Fitting a minibinder to the UPF0125 protein JSR36_01940

The chemical problem at this site was one of mixed surfaces. The target, UPF0125 protein JSR36_01940 from Pseudomonadota (possibly just one domain of it), presented strands and loops with exposed aromatic and aliphatic side chains beside an arginine-rich helix. An 87-residue minibinder had to accommodate both grease and charge.

Target sequence: MSGAPDKGCTVAYATPGRQFLWPLRLPAGASIGDALAAARAQAGDAGEAVPWDRALVGIFGQVRRRSDGFADGDRIEIYRPLAHDPRERRREQVARARRAGRGG

Starting binder: GKTVRFRLDQSDMPLGYRKSFLEYVKKAVKADAEDYKDDPGITVSLDESDPPVIIASAKEDVDLEEVILAGDLENGVGVQQYLREEQ

The two are predicted to dock like this:
């Protein structure tokens, strides 16, 4: 019987109308990245649309790095890339106005 | 104009995380509100009721959920799985 303690987590990804959950058990020293790799392997073809490599991730709403560890019972969240960012649009508008007004 | 209320459903979050999460959301919403001041069609605020509610308004036809999700994420807070539109 193995004496090494494991820890559990759930990897979660959600889009409008769909939610994916991958419950996992991993070695005590596992990182968020390890959990994502395990969830990806478990998902197979069903996970093809999930942004495993480039999405921001977090634990209970707090953005984390893939190199970070996690605690038993943590929810590891993959945050869907977002189509609109008014801050980026606003910044581009300001930059464009500055270029147009350069001679003024 | 359009006003939408988004309840923060923390039921899947352990009690020990709920206060710190709300403090992060509060800071992110404050930053969002400051960033949107030069776009007078968009306002955002946090009502610290139980449950907490993010209130967003726009004069234009804007996807307010996407605005909140993007802004909070830029400030290190992922609310995607906790945000529920009130009906």
């Amino acid at each position: 019987m193995s004496g090494a303690p494991d820890k559990g987590c759930t990897v979660a990804y959600a889009t409008p109308g769909r939610q994916f959950l991958w419950p996992l058990r991993l070695p005590a020293g596992a990182s968020i990245g390890d959990a994502l790799a395990a969830a990806r392997a478990q998902a197979g073809d069903a996970g093809e649309a999930v942004p495993w490599d480039r999405a921001l991730v977090g634990i209970f709403g707090q953005v984390r790095r893939r190199s970070d560890g996690f605690a038993d019972g943590d929810r590891i969240e993959i945050y869907r890339p977002l189509a609109h960012d008014p801050r980026e649009r606003r910044r581009e508008q300001v930059a464009r106005a500055r270029r147009a007004g350069r001679g003024g | 104009g359009k006003t939408v209320r988004f309840r923060l459903d923390q039921s899947d979050m352990p009690l020990g995380y709920r206060k710190s999460f709300l403090e992060y959301v509060k800071k992110a919403v404050k930053a969002d509100a400051e960033d949107y001041k030069d776009d007078p069609g968009i306002t955002v605020s946090l009502d610290e009721s139980d449950p907490p509610v993010i209130i967003a308004s726009a004069k234009e036809d804007v996807d307010l959920e996407e605005v909140i999700l993007a802004g909070d994420l830029e400030n290190g807070v992922g609310v995607q799985q906790y945000l529920r539109e009130e009906q």

Every structure and binding effect here was a computed prediction, presumably a reasonable guess but never a measurement. A script chose the swaps, and each design was built on and compared with the best one so far, which I call the template.

The predicted effect of p.Glu66Leu with p.Leu69Ala on binding was strongly detrimental. In the binder's second helix, Glu66 had formed a salt bridge with target Arg80, and Leu69 had rested against target Leu82. Neither replacement held a steady contact, and the pose shifted. Removing a charge pair and a hydrophobic contact together probably loosened this helix. The starting binder remained the template.

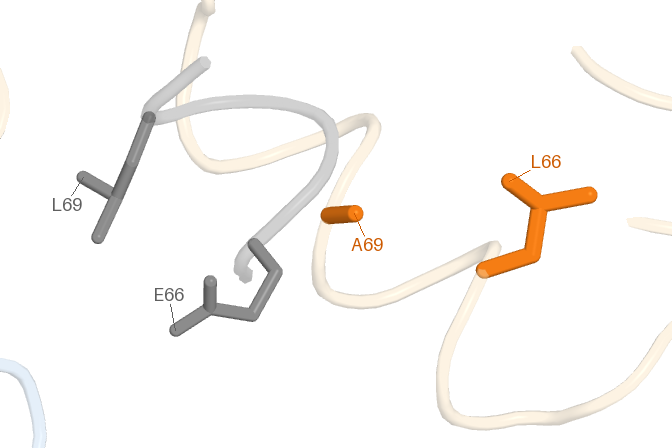
The p.Glu66Leu and p.Leu69Ala swaps, with the old binder laid onto the new pose and no target residue near enough to draw; close-ups show old side chains gray, new ones orange and target residues blue. Throughout, dashed lines are the polar contacts of just the one model drawn; the discussion ignores those that don't recur across predictions.

The p.Tyr24Gly, p.Gln80Glu variant was predicted to bind better and became the template. Position 24, in the binder's first helix, gave up its contact with target Gln62. In the loop near the binder's C-terminus, Gln80 had touched target Tyr79 and hydrogen-bonded to the backbone of target Arg80, whereas Glu80 formed a salt bridge with that arginine. The charge pairing looked attractive, but either swap could have been responsible.

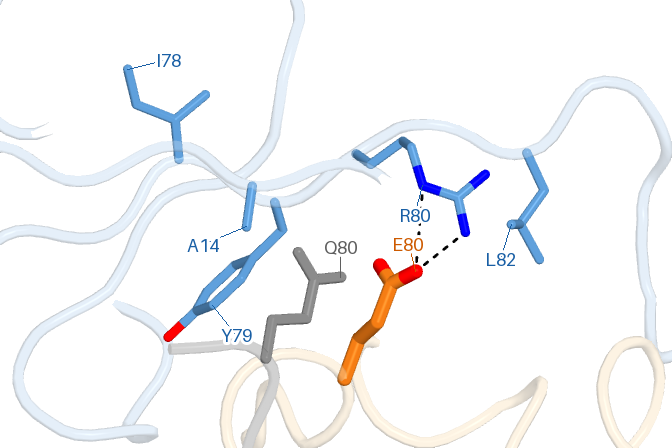
The p.Gln80Glu swap beside target Tyr79, Arg80 and Leu82.

With p.Asp38Glu and p.Gly71Thr in place, predicted binding fell sharply, and no reliable complex emerged. Binder loop residue Asp38 had lacked a steady contact, while Gly71 in the second helix had only grazed target Arg87 and Arg90. A branched threonine may not have fitted where glycine had sat, though such faint contacts explained little.

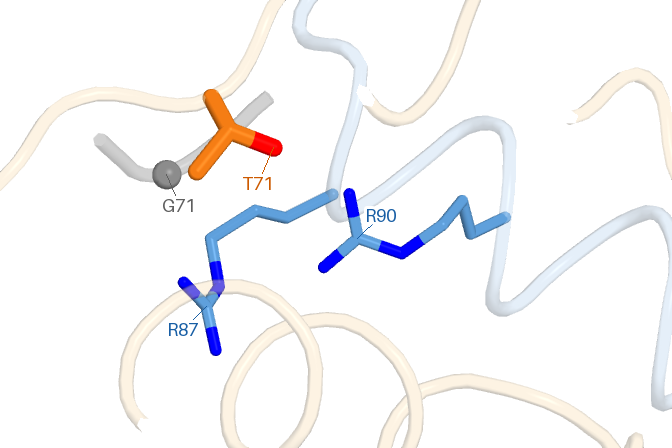
The p.Gly71Thr swap laid onto the template's pose, near target Arg87 and Arg90.

The way I see it, p.Ala31His with p.Tyr36Asp was a large predicted loss, leaving the binder without a trustworthy placement. Both sat in its first helix, where Ala31 had brushed target Arg87 and Tyr36 had packed against and hydrogen-bonded to target Arg90. Aspartate offered a complementary charge, but perhaps could not replace the ring's reach and surface.

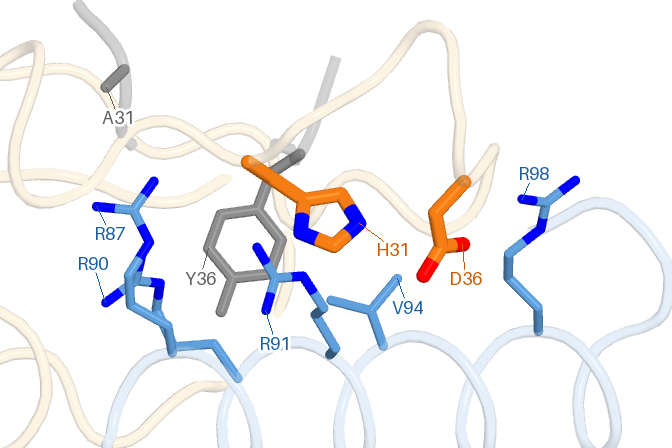
The p.Ala31His and p.Tyr36Asp swaps laid onto the template's pose, with target Arg87, Arg90 and Arg91.

The computed effect of p.Tyr17Gln, p.Asp39Gly and p.Glu80Asp together was very unfavorable, and the docking became uncertain. Binder Tyr17, in the first helix, had covered target Ile59 and Phe60 and hydrogen-bonded to target Asp74. Binder loop residue Asp39 had made only glancing contacts, while Glu80 had paired with target Arg80. Losing the aromatic cover and shortening that acid were both plausible costs.

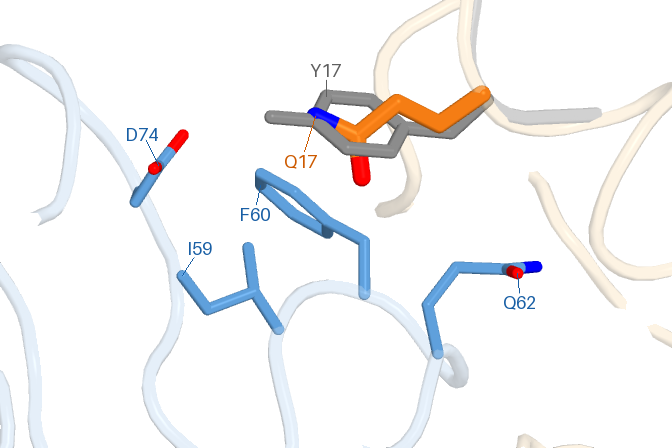
The p.Tyr17Gln swap laid onto the template's pose, with target Ile59, Phe60 and Asp74.

The p.Ala70Val, p.Val77Ala variant was expected to bind much worse. Position 70, in the binder's second helix, lay against target Pro86 either way, and loop position 77 touched the target only lightly before and after. The visible damage was nearby: binder Leu73 left target Leu56 and Tyr79, and binder Gly76 lost its backbone hydrogen bond to target Val63. I suspect the size changes disturbed how this stretch was seated.

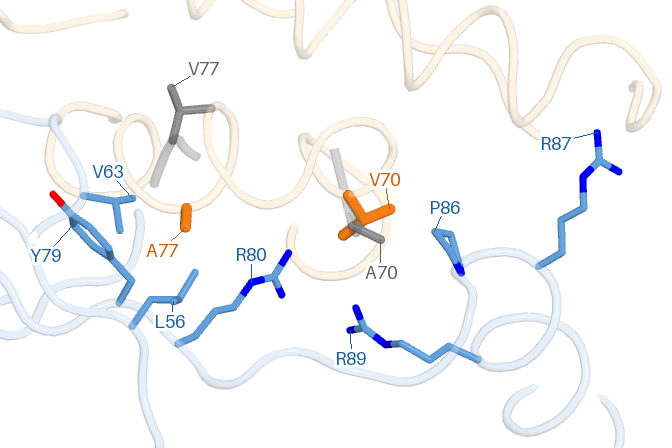
The p.Ala70Val and p.Val77Ala swaps among target Leu56, Val63, Tyr79 and Pro86.

With p.Asp12Glu, p.Ser20Gly and p.Glu66Ala in place, modelled binding dropped steeply, with no dependable pose. Binder Asp12, in a loop, and Ser20, in the first helix, had only skimmed target Phe60 and Gln62, respectively. Binder Glu66 had been salt-bridged to target Arg89 in this template, which alanine could not do. Glycine may also have weakened the first helix.

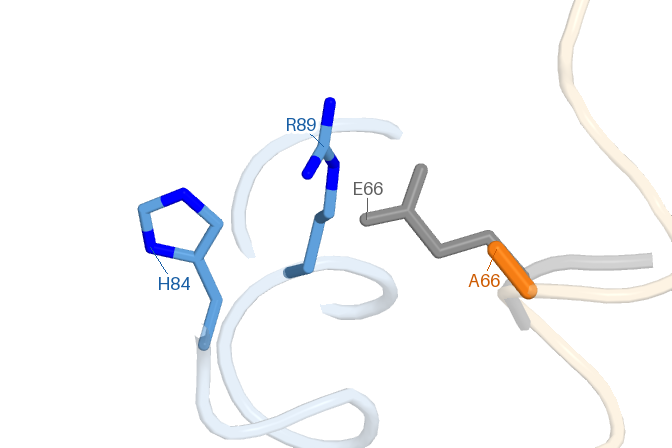
The p.Glu66Ala swap laid onto the template's pose, near target His84 and Arg89.

To my eye, p.Ala31Leu with p.Glu80Gln was a non-event for predicted binding, and the template stayed. Binder Leu31 found no steady partner. Binder Gln80 traded the salt bridge for its earlier contacts with target Tyr79 and the Arg80 backbone. Unless the two swaps offset each other, charge at position 80 was dispensable when a polar side chain of the same length stood in.

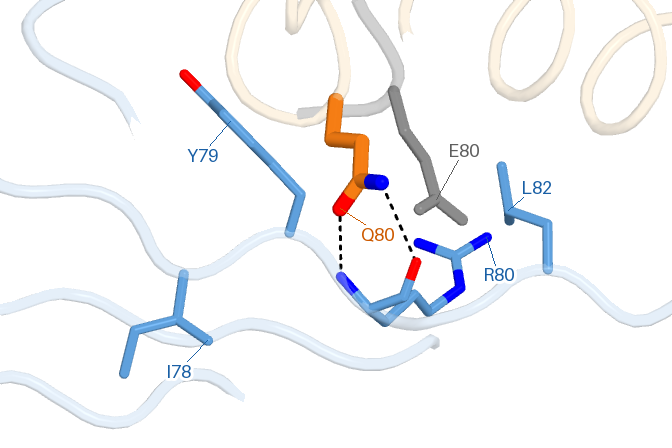
The p.Glu80Gln swap beside target Tyr79, Arg80 and Leu82.

The effect of p.Gly76Lys with p.Val77Asp on modelled binding was severely detrimental, and the binder could not be placed with confidence. Its Gly76 had made a backbone-to-backbone hydrogen bond with target Val63, with Val77 just touching the same target loop. So close an approach probably left little room for lysine and little water for a new charge.

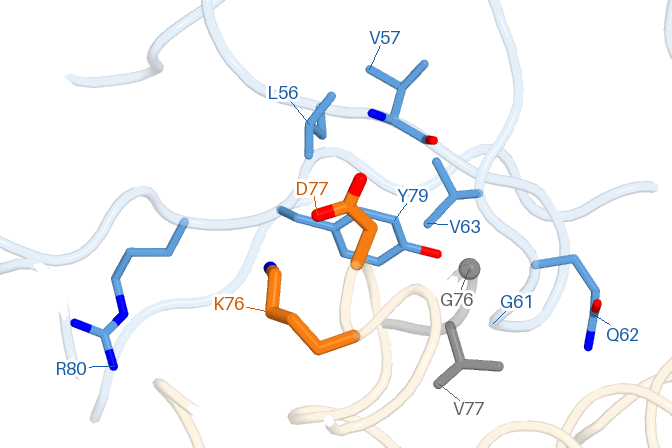
The p.Gly76Lys and p.Val77Asp swaps laid onto the template's pose, near target Gly61, Gln62 and Val63.

The p.Asp32Leu, p.Val77Asp variant was predicted to bind far worse, again without a credible pose. Asp32, in the binder's first helix, had formed a salt bridge with target Arg90 that leucine could not keep. Every replacement of binder Val77 had now accompanied a large loss, hinting that its hydrophobic bulk supported the loop, though it was never changed alone.

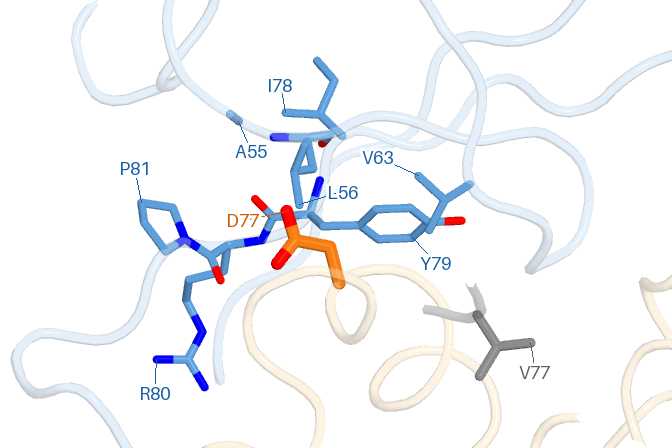
The p.Val77Asp swap laid onto the template's pose, near target Leu56, Val63 and Tyr79.

With p.Asp35Glu and p.Lys59Glu in place, predicted binding rose, and this design became the template. The direct contacts did not explain why. In the binder's first helix, Asp35 had bridged target Arg87 and Arg90, yet Glu35 hardly reached Arg87, and loop position 59 had no steady partner in either form. The pose shifted, with binder Glu80 now lying against target Arg80 and binder Tyr82 hydrogen-bonding to target Arg75. A more negative binder may have suited the arginine-rich surface.

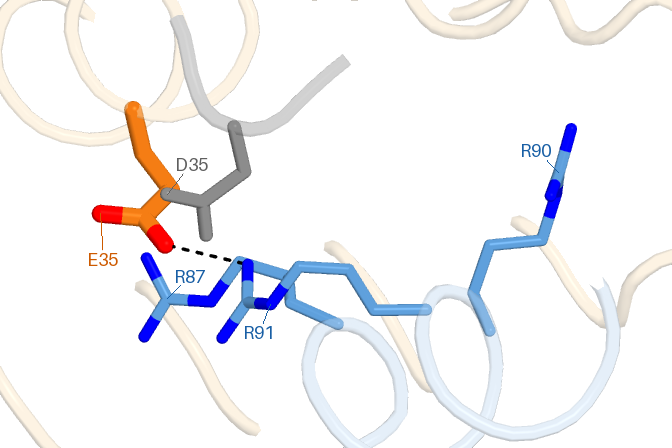
The p.Asp35Glu swap facing target Arg87, Arg90 and Arg91.

As I read it, p.Glu66Asp with p.Glu80Ser was a heavy loss for computed binding, and the pose was no longer reliable. Binder Glu66 had been leaning on target Leu82, while binder Glu80 had both packed against and charge-paired with target Arg80. Both replacements were shorter, so lost reach seemed a likely cause.

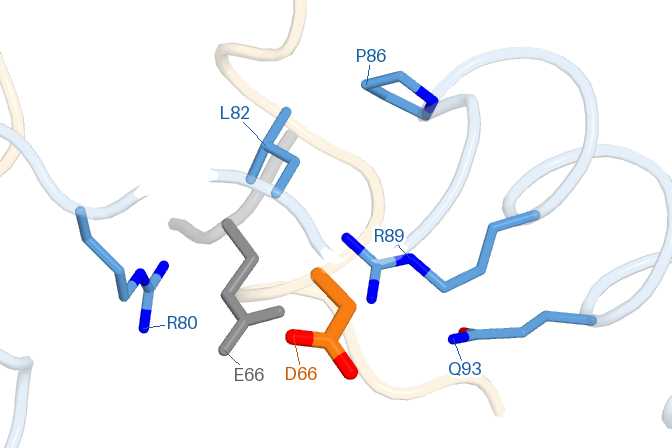
The p.Glu66Asp swap with target Arg80, Leu82 and Arg89.

The predicted effect of p.Met13His with p.Glu80Asp was detrimental. His13, in a binder loop, kept methionine's contact with target Phe60 and added a hydrogen bond to its backbone. Binder Asp80 retained the salt bridge to target Arg80 but lost the packing, and binder Tyr17 lost its hydrogen bond to target Asp74. Keeping the charge did not protect this design, perhaps because glutamate's extra methylene mattered.

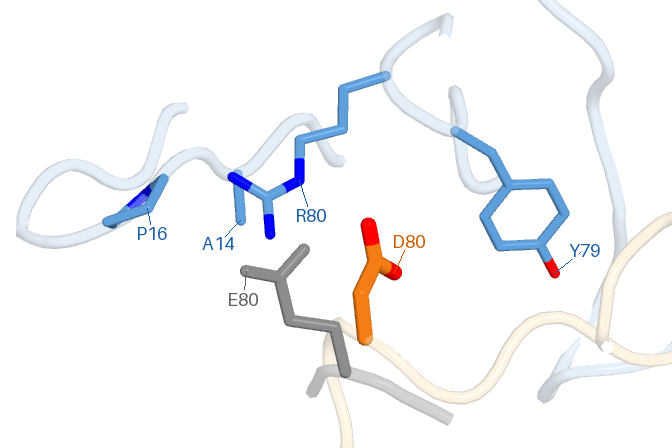
The p.Glu80Asp swap beside target Tyr79 and Arg80.

The p.Asp72Leu, p.Gln81Phe variant was modelled as binding better and took over as the template. Position 72, in the binder's second helix, had no steady contact before or after. Binder loop residue Gln81 had rested only on target Ala14, but Phe81 spread across target Ala12, Tyr13, Ala14, Glu77 and Tyr79. Binder Glu80 also gained a hydrogen bond to the target's Arg80 backbone. A flat ring covering the strand surface was the likeliest explanation, although it was not tested alone.

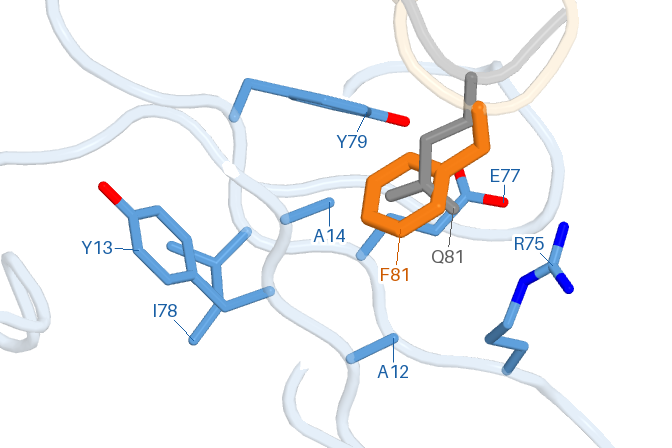
The p.Gln81Phe swap against target Ala12, Tyr13, Ala14, Glu77 and Tyr79.

With p.Asp12Trp, p.Gly78His and p.Phe81Tyr in place, expected binding fell. Binder Trp12 gained real contact with target Phe60, Arg75 and Glu77. However, binder loop residue His78 touched target Val63 and Tyr79 in place of glycine's backbone hydrogen bond to target Gly61, and binder Tyr81 left the phenylalanine's patch for target Gln19. The pose shifted, so the added bulk may have displaced a snug loop.

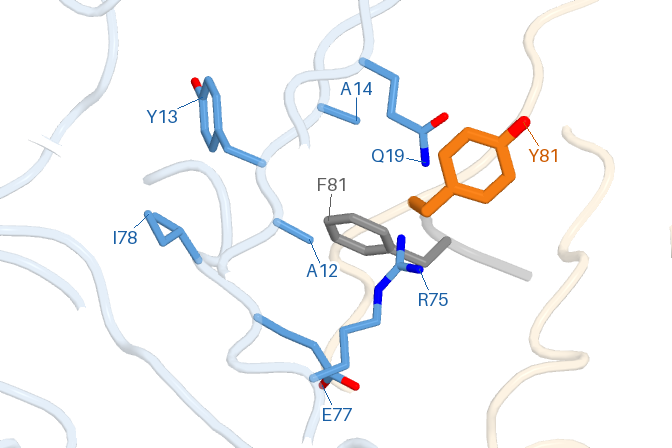
The p.Phe81Tyr swap with target Ala12, Ala14, Gln19 and Glu77.

The way I see it, p.Val44Tyr, p.Ala58Ser and p.Ile68Val made a predicted gain, and they were carried forward. Binder Tyr44, on a strand, just reached target Arg87, while Ser58 on another strand and Val68 in the second helix made no steady contact, like the residues they replaced. Elsewhere, binder Tyr36 gained packing with target Arg91 and a hydrogen bond to target Glu88, although binder Glu35 and Glu74 lost salt bridges to target Arg87. Any benefit was probably indirect.

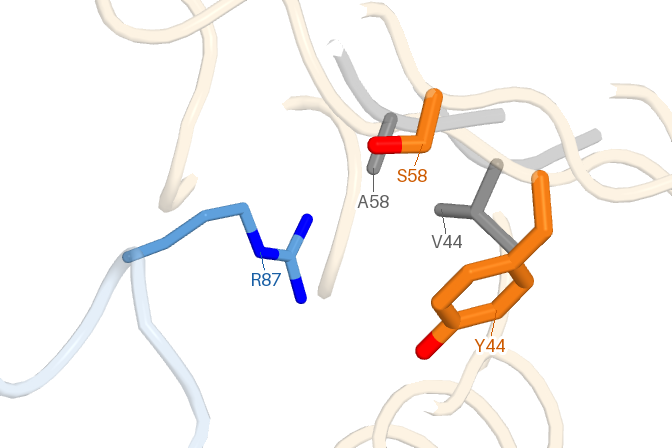
The p.Val44Tyr and p.Ala58Ser swaps, with target Arg87.

The effect of p.Tyr44Ile with p.Glu80Ser on predicted binding was unfavorable. Binder Ile44 no longer reached target Arg87. Binder Ser80 merely brushed target Tyr79, giving up the salt bridge, packing and backbone hydrogen bond with target Arg80. That fitted the idea that position 80 needed length, though binder Tyr36 also lost its bond to target Glu88.

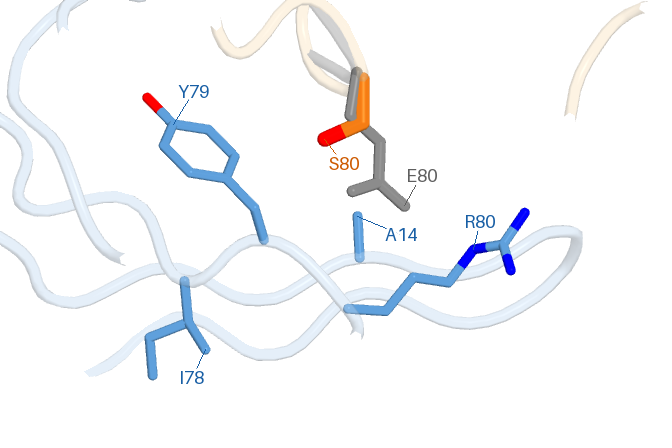
The p.Glu80Ser swap beside target Tyr79 and Arg80.

The p.Asp32Gly, p.Glu66Phe variant was computed to bind worse. Binder Asp32 and Glu66 had been salt-bridged to target Arg87 and Arg80, respectively. Gly32 made no steady contact, and Phe66 settled against target Leu82 instead. The new hydrophobic contact apparently could not make up for the lost charge pairs and a possibly floppier first helix.

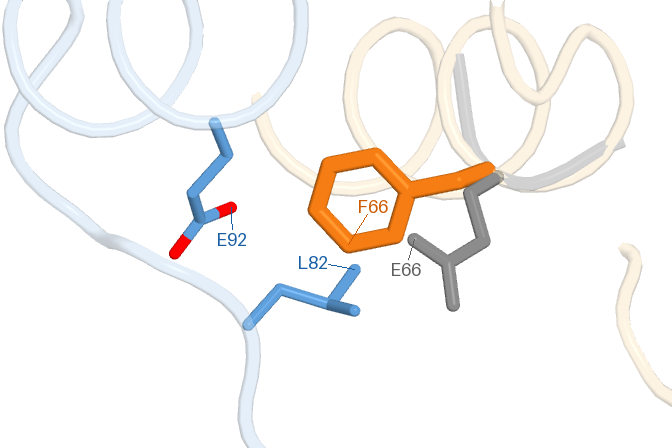
The p.Glu66Phe swap near target Leu82 and Glu92, with the old binder laid onto the new pose.

The best design overall therefore carried p.Tyr24Gly, p.Asp35Glu, p.Val44Tyr, p.Ala58Ser, p.Lys59Glu, p.Ile68Val, p.Asp72Leu, p.Gln80Glu and p.Gln81Phe. It was predicted to bind far better than the starting binder, with a confidently modelled interface.

Final binder: GKTVRFRLDQSDMPLGYRKSFLEGVKKAVKADAEEYKDDPGITYSLDESDPPVIIASSEEDVDLEEVVLAGLLENGVGVEFYLREEQ

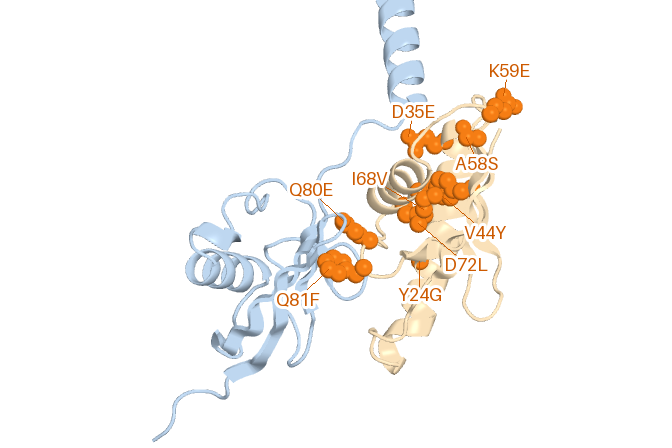
The whole final complex, with the target pale blue, the binder pale orange and side chains that differ from the start as orange spheres.

On the target's strands and loops, the predictions favored hydrophobic cover: binder Phe81 across the patch around target Ala12, Ala14 and Tyr79, binder Met13, Tyr17 and Tyr82 around target Phe60, and binder Leu69 and Leu73 against target Leu82, Leu56 and Tyr79. They also favored glycines at binder positions 76 and 78, whose backbones bonded to target Val63 and Gly61, with valine between them.

Around the arginines, they favored acids with enough reach. That meant glutamate at binder positions 66 and 80 beside target Arg80, with glutamine apparently tolerable at 80, and Asp32 and Glu35 facing the target helix alongside the ring of binder Tyr36. Since swaps always came in groups, these preferences remained inferences. The predictions argued against shortening position 80, replacing Glu66 or Asp32, trading Tyr17 or Tyr36 for smaller polar residues, and putting bulk or charge into the binder's 76–78 loop.